Q: An aspartate on a target loop sits against a pair of binder arginines. The target is a PAS domain-containing protein from Actinomycetospora, possibly just one domain of it, and its partner is an 85-residue minibinder.

Target: MITSRDLAAIPRDTAGTLVDPVGAGRPVETALLDGAGVVVWVDDAWVAFCRANGGDPARAGIGCSYLALCDAAAATDRHSAIVASAIRAALRGDLPAPARIEVPCDAPTHPRVFDVLVSSRRDDRGRVLGATVTLSETEPAEPLLVSPGPAPPRPPTPRGCAGRPC

Starting binder: GFSFEEDSRFFRPLLPQYIFLKNPDLMSEEGLKNIKKRQEEGLEILEKRLKNFNPKDYSKETAKEKKEEIEKRIKVIRKILKILQ

Backbone model:
């Protein structure tokens, strides 16, 4: 019973064009999985993320087994293995609280890290219908020098100042 | 060479190039064009970054790592673009 009305209040962040990039919170991208781990619904933020990353916004992953994609990557990628394990636990009803997994997932020119939250999706009687997966980008570990921007922030006095890096 | 283990940050399930490799039928012609465009834009930025790289913008111990990271990203993008041909 998931509708766009349930998620309508989330601000858009299509590459930061509609949201104040300085003051806005990071968008939260949501996909709903069925009992087999197949994506059955995505929100507008998920579609915007797909478009911003060069994906196909018309499909945005609907009909794709997200669980199978994670399994396919798991042999060489422990982060994907952990996400797959969390999804399976959610589908079994074995998660007492949402599982939070930090997943590095780079843009072409810079690192990115996502908080991936996995939770069980339940009906009114508490039966598991599937899982909810949300993504939210966190701040990167190397905030300033990833791109050629303006000179680094000017610290105050350089000469012999204690606590100033050389 | 190219290896999924070394390059896993660029081939995780969130990324359209990974979806294309595993499920080409899930990617439209427009989607493929969008992946290429994003990679080409990134390549241009990184090549400029490498040309203008100045070790003095970093500590000595991190300058080598930063330059090697730029070079690695360029190599990965070129591999992705070749795969997408």
């Amino acid at each position: 019973m998931i509708t766009s009305r349930d998620l309508a209040a989330i601000p858009r962040d299509t590459a930061g064009t509609l949201v104040d990039p300085v003051g806005a919170g990071r968008p939260v991208e949501t996909a709903l999985l069925d009992g087999a781990g197949v994506v059955v619904w995505v929100d507008d933020a998920w579609v915007a993320f797909c478009r911003a990353n060069g994906g196909d916004p018309a499909r945005a992953g609907i009909g794709c087994s997200y669980l199978a994609l994670c399994d396919a990557a798991a042999a060489t990628d422990r982060h994907s293995a952990i996400v797959a394990s969390a999804i399976r636990a959610a589908l079994r009803g074995d998660l007492p609280a949402p599982a939070r997994i930090e997943v590095p997932c780079d843009a072409p020119t810079h690192p990115r890290v996502f908080d991936v939250l996995v939770s069980s999706r339940r009906d009114d009687r508490g039966r598991v219908l599937g899982a909810t997966v949300t993504l939210s980008e966190t701040e990167p570990a190397e905030p300033l020098l990833v791109s050629p921007g303006p000179a680094p922030p000017r610290p105050p006095t350089p000469r012999g100042c204690a606590g100033r890096p050389c | 060479g190219f290896s999924f283990e070394e390059d896993s940050r660029f081939f995780r399930p969130l990324l359209p190039q990974y979806i294309f490799l595993k499920n080409p039928d899930l990617m439209s012609e427009e989607g493929l064009k969008n992946i290429k465009k994003r990679q080409e834009e990134g390549l241009e930025i990184l090549e400029k970054r490498l040309k203008n790289f100045n070790p003095k913008d970093y500590s000595k111990e991190t300058a080598k790592e930063k330059k090697e990271e730029i070079e690695k990203r360029i190599k990965v993008i070129r591999k992705i673009l070749k795969i997408l041909q």

How does the binder sit?

A: That aspartate, the target's Asp106, forms salt bridges with binder Arg9 and Arg73. The binder's second helix runs past target Asn53, Gly54, Pro108 and Thr109. All structures and binding effects here are predictions and may be mistaken.

Q: What does G42T, in the binder's second helix, do?

A: It ranks far worse than the start, with no reliable pose. Gly42 only grazes target Pro108 and Thr109, so a branched side chain may have no room there. The start remains the current lead.

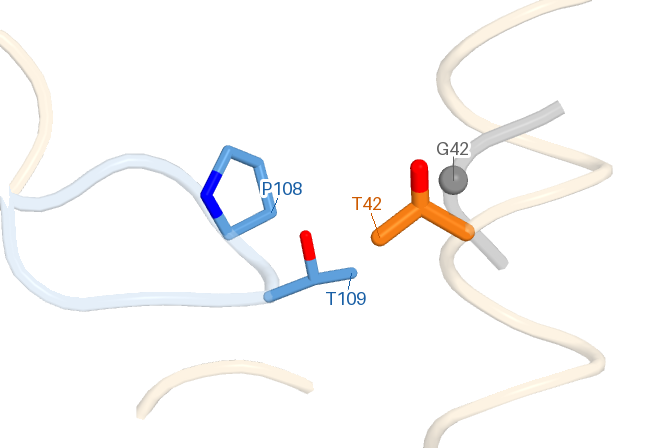
G42T beside target Pro108 and Thr109, with the old side chain gray, the new one orange and target residues blue. Dashes in these pictures mark polar contacts in a single prediction; the text follows the consensus of the predictions, so the two can differ.

Q: And I35S, earlier in that helix?

A: Predicted affinity is higher, making this the current lead. Ile35 hydrogen-bonds backbone to backbone with target Gly54; Ser35 also bonds to that glycine's backbone, which plausibly suits a small hydroxyl side chain. The pose shifts too, letting binder Asn34 bond to the backbone of target Arg51, so the gain may not be purely local.

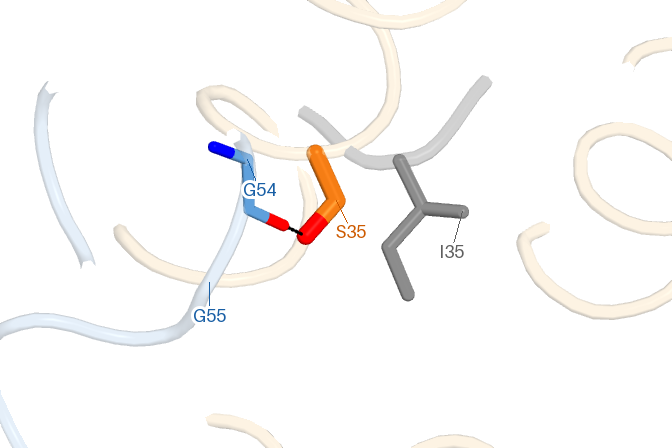
I35S with target Gly54 and Gly55.

Q: How about Q17M in the first helix with R73L in the third?

A: The pair ranks far worse, and its pose is uncertain. In the current lead, Gln17 rests on target Phe49, Asn53 and Gly54. Arg73 pairs with target Asp106 and bonds to the backbone of Ala107. Leucine can do neither, a plausible cause, though the methionine could share the blame.

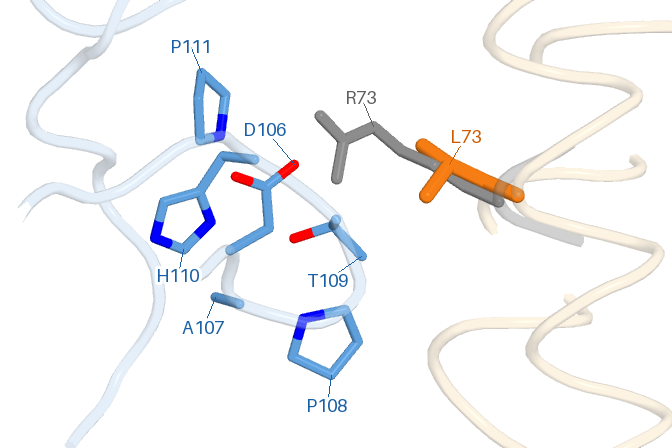
R73L laid onto the earlier pose, near target Asp106, Ala107 and His110.

Q: What about L14F in the binder's opening loop, plus R38Y in the second helix?

A: This variant ranks better and becomes the current lead. Phe14 keeps leucine's backbone bond to target Tyr66 and its packing on Tyr66, Cys70, Val83 and Val103, and adds Ser80. Tyr38 trades arginine's bond to the target's Arg51 backbone for one to Asn53, and extends its packing to Pro108. Both rings seem to cover more surface, but their contributions can't be separated.

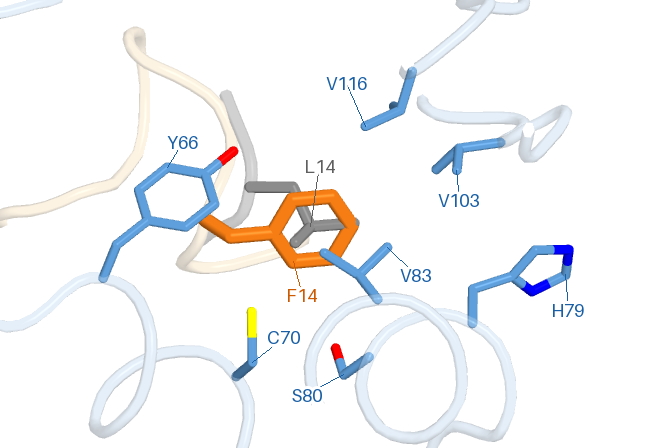
L14F among target Tyr66, Cys70, Ser80, Val83 and Val103.

Q: How does Y18R, in the first helix, fare?

A: Predicted affinity is lower. Tyr18 lies against target Cys105, whereas arginine finds no lasting partner. The pose shifts, and binder Ser8, Phe10 and Arg12 lose packing, suggesting that the ring helps seat the opening loop.

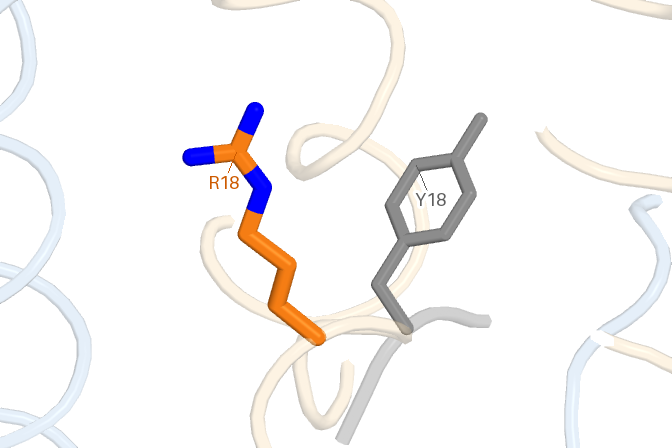
Y18R with the old binder laid onto the new pose, and no target residue near enough to draw.

Q: And Y18K together with N34D in the second helix?

A: That ranks far worse. Lys18 leaves target Cys105 and only brushes Ala73. Asn34 bonds to the target backbone at Cys50, Arg51 and Gly55, while Asp34 merely skims Arg51, perhaps because aspartate lacks the amide's hydrogen donor. The pose moves, and either swap could be responsible.

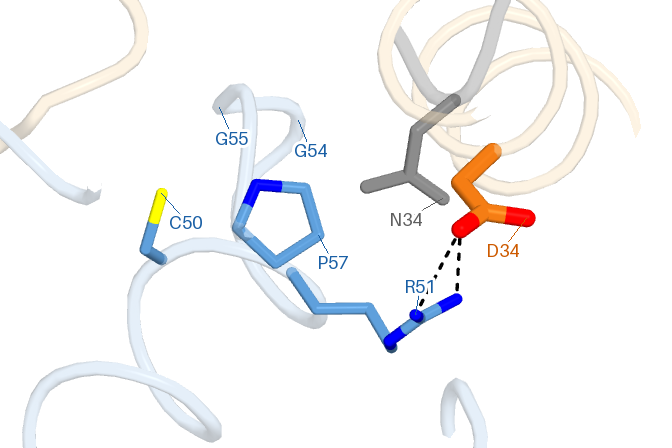
N34D near target Cys50, Arg51 and Gly55.

Q: What happens with the neighbouring swaps N34E and S35Q?

A: Predicted affinity is much lower. Glu34 loses asparagine's bonds to the target backbone and hardly reaches Gly54. Gln35 still bonds to that glycine and packs on it, so suspicion falls on the acid, although neither swap appears alone.

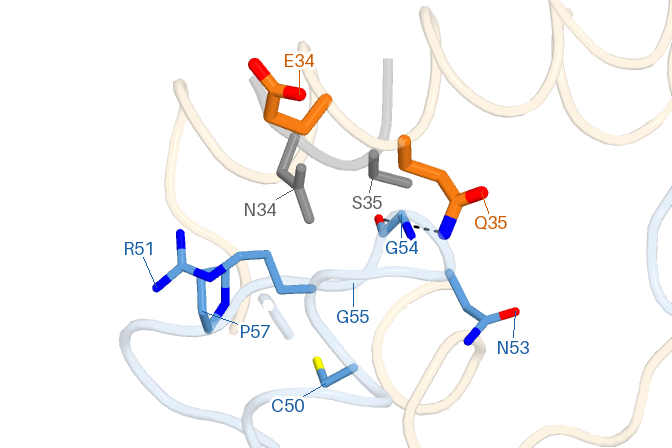
N34E and S35Q near target Cys50, Arg51, Gly54 and Gly55.

Q: What of E6G in the opening loop and F20S in the first helix?

A: Together they rank better, and both carry forward in the current lead. Position 6 has no stable target contact either way. Phe20 packs on target Asp56, Arg59, Gly61 and Cys64, while Ser20 just grazes Asp56 and Arg59. Binder Arg9 and Pro16 pick up target Pro104 and Cys50, respectively, but Phe14 loses both valines. These contacts don't clearly explain the gain.

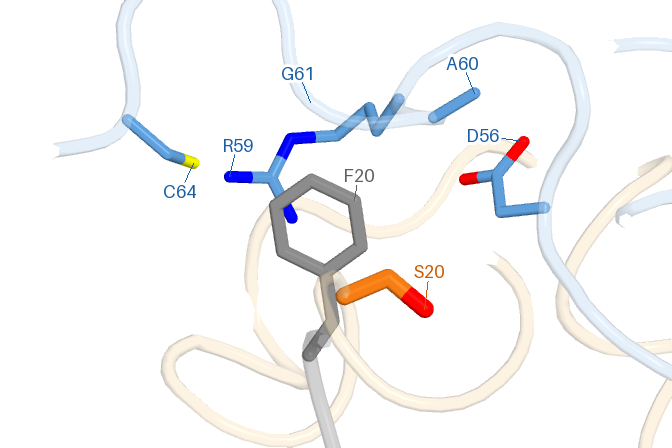
F20S beside target Asp56, Arg59, Gly61 and Cys64.

Q: What does Y38S do alone?

A: It ranks far worse. Serine scarcely meets target Asn53 and Gly54, losing both the bond to Asn53 and the packing on Pro108. Its hydroxyl apparently can't substitute for tyrosine's without the ring's reach and surface.

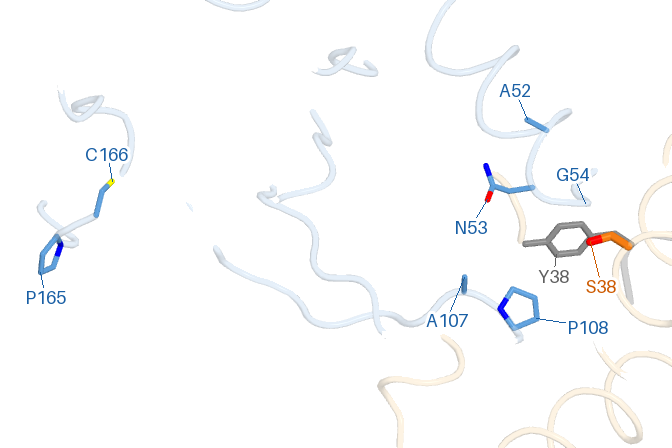
Y38S with target Asn53, Gly54 and Pro108.

Q: And two loop swaps, R9L and M27Q?

A: Predicted affinity is far lower. Leu9 keeps arginine's packing on target Pro104 and Asp106 and its backbone bond to Asp106, but loses the salt bridge. Position 27 goes from a glancing contact to a backbone bond with target Arg59, and the pose shifts. The missing charge is a likely cause, though it isn't isolated.

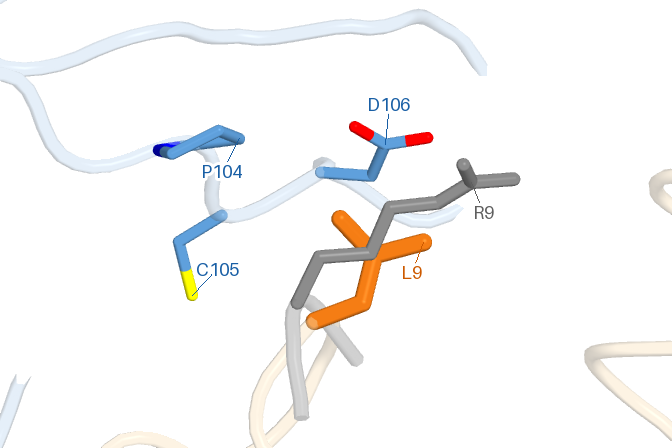
R9L against target Pro104, Cys105 and Asp106.

Q: How does F14L combine with Y38E?

A: The combination ranks far worse. Leu14 keeps the backbone bond to target Tyr66 but packs on Val83 and Val103 instead of Tyr66, Cys70 and Ser80. Glu38 still lies on target Asn53, Gly54 and Pro108, without the hydrogen bond. Touching the same residues may not be enough, though the leucine clouds that reading.

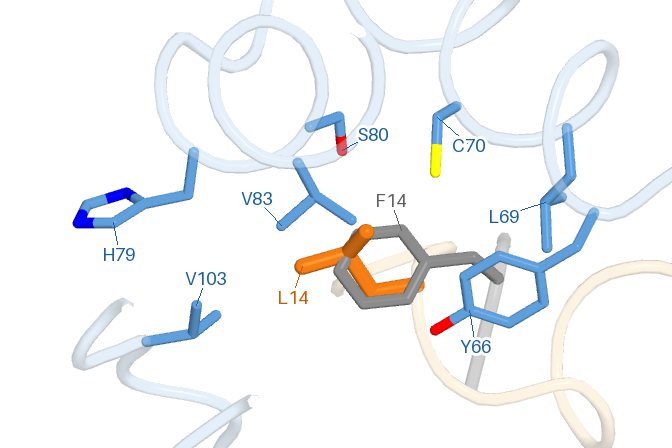
F14L among target Tyr66, Cys70, Ser80, Val83 and Val103.

Q: What about L26F, in the loop before the second helix?

A: Predicted affinity is lower. Leu26 rests on target Arg59, while the ring settles on Gly63 and Cys64. Other contacts come and go, including a loss between binder Pro16 and target Cys50, with no clear cause emerging.

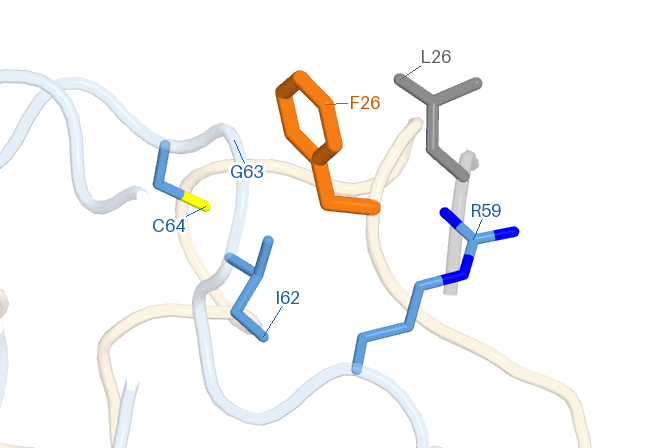
L26F near target Arg59, Gly63 and Cys64, with the old binder laid onto the new pose.

Q: And N23I in the same loop?

A: It ranks worse. Isoleucine packs on target Arg59, which asparagine only brushes. However, binder Ser28 loses its backbone bond to target Asp56, and binder Asn34 its bond to target Arg51. The added packing may come at the expense of that polar network.

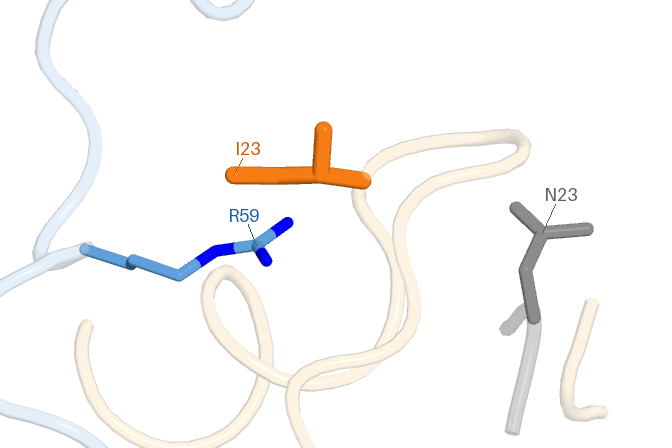
N23I beside target Arg59, with the old binder laid onto the new pose.

Q: What if N34Y and Y38N exchange those two side chains?

A: Predicted affinity is much lower. Tyr34 packs on target Arg51 and keeps the bond to its backbone, but loses the one to Gly55. Asn38 holds only target Gly54, giving up Asn53 and Pro108. A ring one helical turn away seems unable to replace Tyr38.

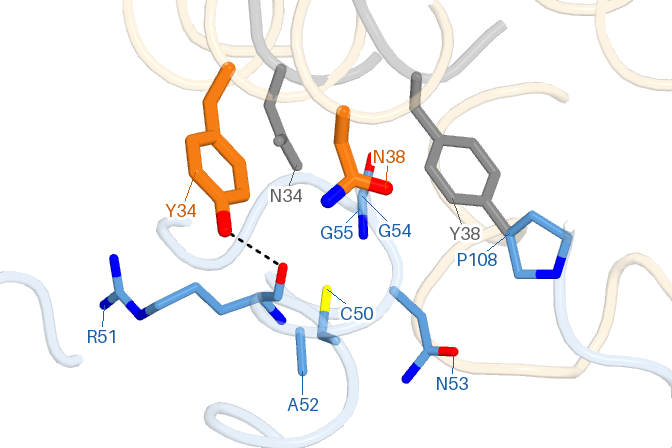
N34Y and Y38N near target Arg51, Asn53, Gly54, Gly55 and Pro108.

Q: How do the loop swaps R12Y and L26R fare?

A: They rank worse, and the pose shifts. Arg12 forms a salt bridge with target Asp77, packs on His79 and Val103, and bonds to the Pro104 backbone; tyrosine only skims Cys105. Arg26 gains a backbone bond to target Arg59 but brings like charges together. Either change could be costly.

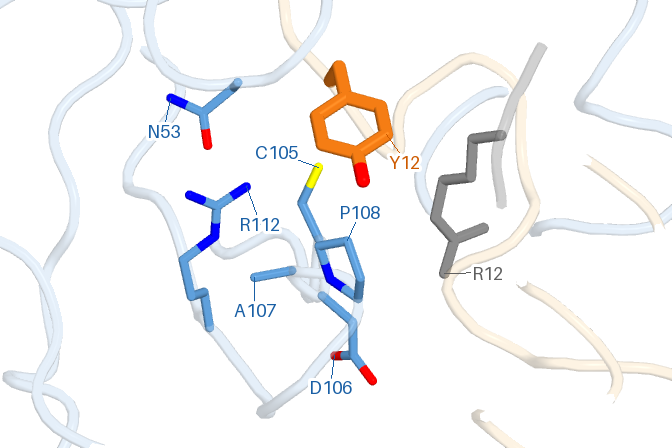
R12Y near target Cys105 and Asp106, with the old binder laid onto the new pose.

Q: What about G31H with Y38Q, both in the second helix?

A: This pair ranks far worse. His31 turns glycine's faint contact into packing on target Gly55, Asp56 and Pro57, with bonds to the Gly54 and Asp56 backbone. Yet binder Ser28 loses its bonds to Asp56, possibly through crowding. Gln38 bonds to the target backbone at Ala52 and Gly54 but loses Pro108 and the bond to Asn53.

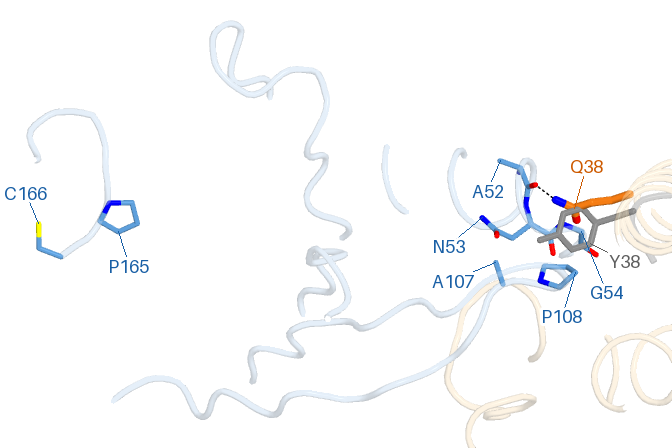
Y38Q with target Ala52, Asn53, Gly54 and Pro108.

Q: And Y38Q with F10Y, in the opening loop?

A: Predicted affinity is lower. Phe10 packs on target Asp106, which Tyr10 hardly meets. Gln38 bonds to the target's Ala52 backbone and rests on Gly54, again missing Pro108. The drop is milder than with G31H, hinting that the histidine carries its own cost.

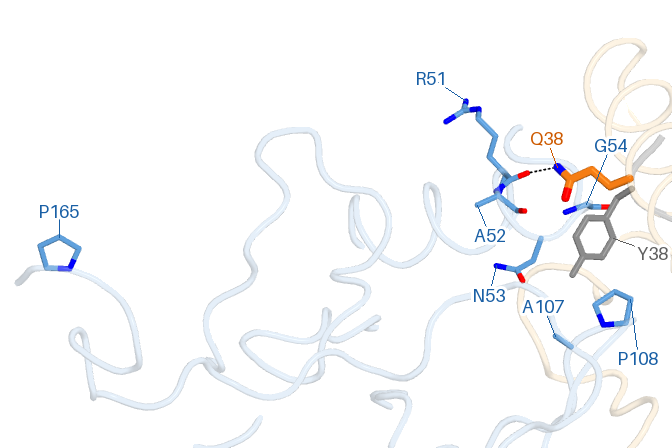
Y38Q with target Ala52, Asn53, Gly54 and Pro108.

Q: Which design comes out best overall?

A: The one carrying E6G, L14F, F20S, I35S and R38Y. It ranks far better than the start, with a confidently predicted interface.

Final binder: GFSFEGDSRFFRPFLPQYISLKNPDLMSEEGLKNSKKYQEEGLEILEKRLKNFNPKDYSKETAKEKKEEIEKRIKVIRKILKILQ

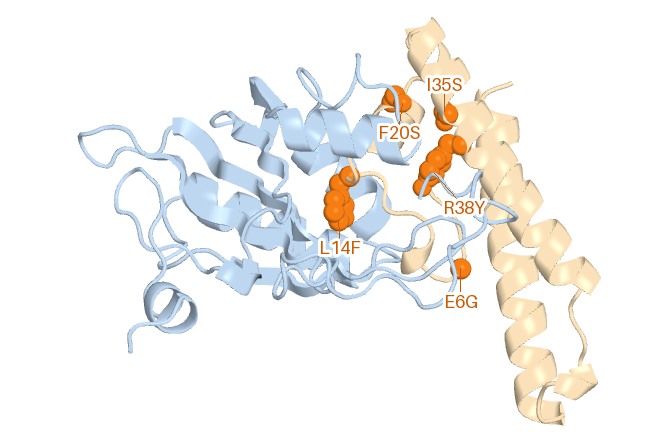
The final complex, with the target pale blue, the binder pale orange and side chains that differ from the start as orange spheres.

Q: So what does this target want from a binder?

A: The predictions favor arginines at binder positions 9 and 73 for target Asp106, and at 12 for Asp77, though that evidence comes from paired swaps. Along the target's stretch from Arg51 to Asp56, they favor small, neutral hydrogen-bonding residues: binder Ser28, Asn34 and Ser35. They also favor aromatic rings, most clearly binder Tyr38 spanning target Asn53, Gly54 and Pro108, along with Tyr18 and, less certainly, Phe14 against target Tyr66 and Cys70.

They disfavor a branched residue at binder position 42, positive charge at 18, added hydrophobic bulk at 23 or 26, and probably acids at 34 or histidine at 31. Extra contacts tend not to help when existing hydrogen bonds to the target are lost in exchange.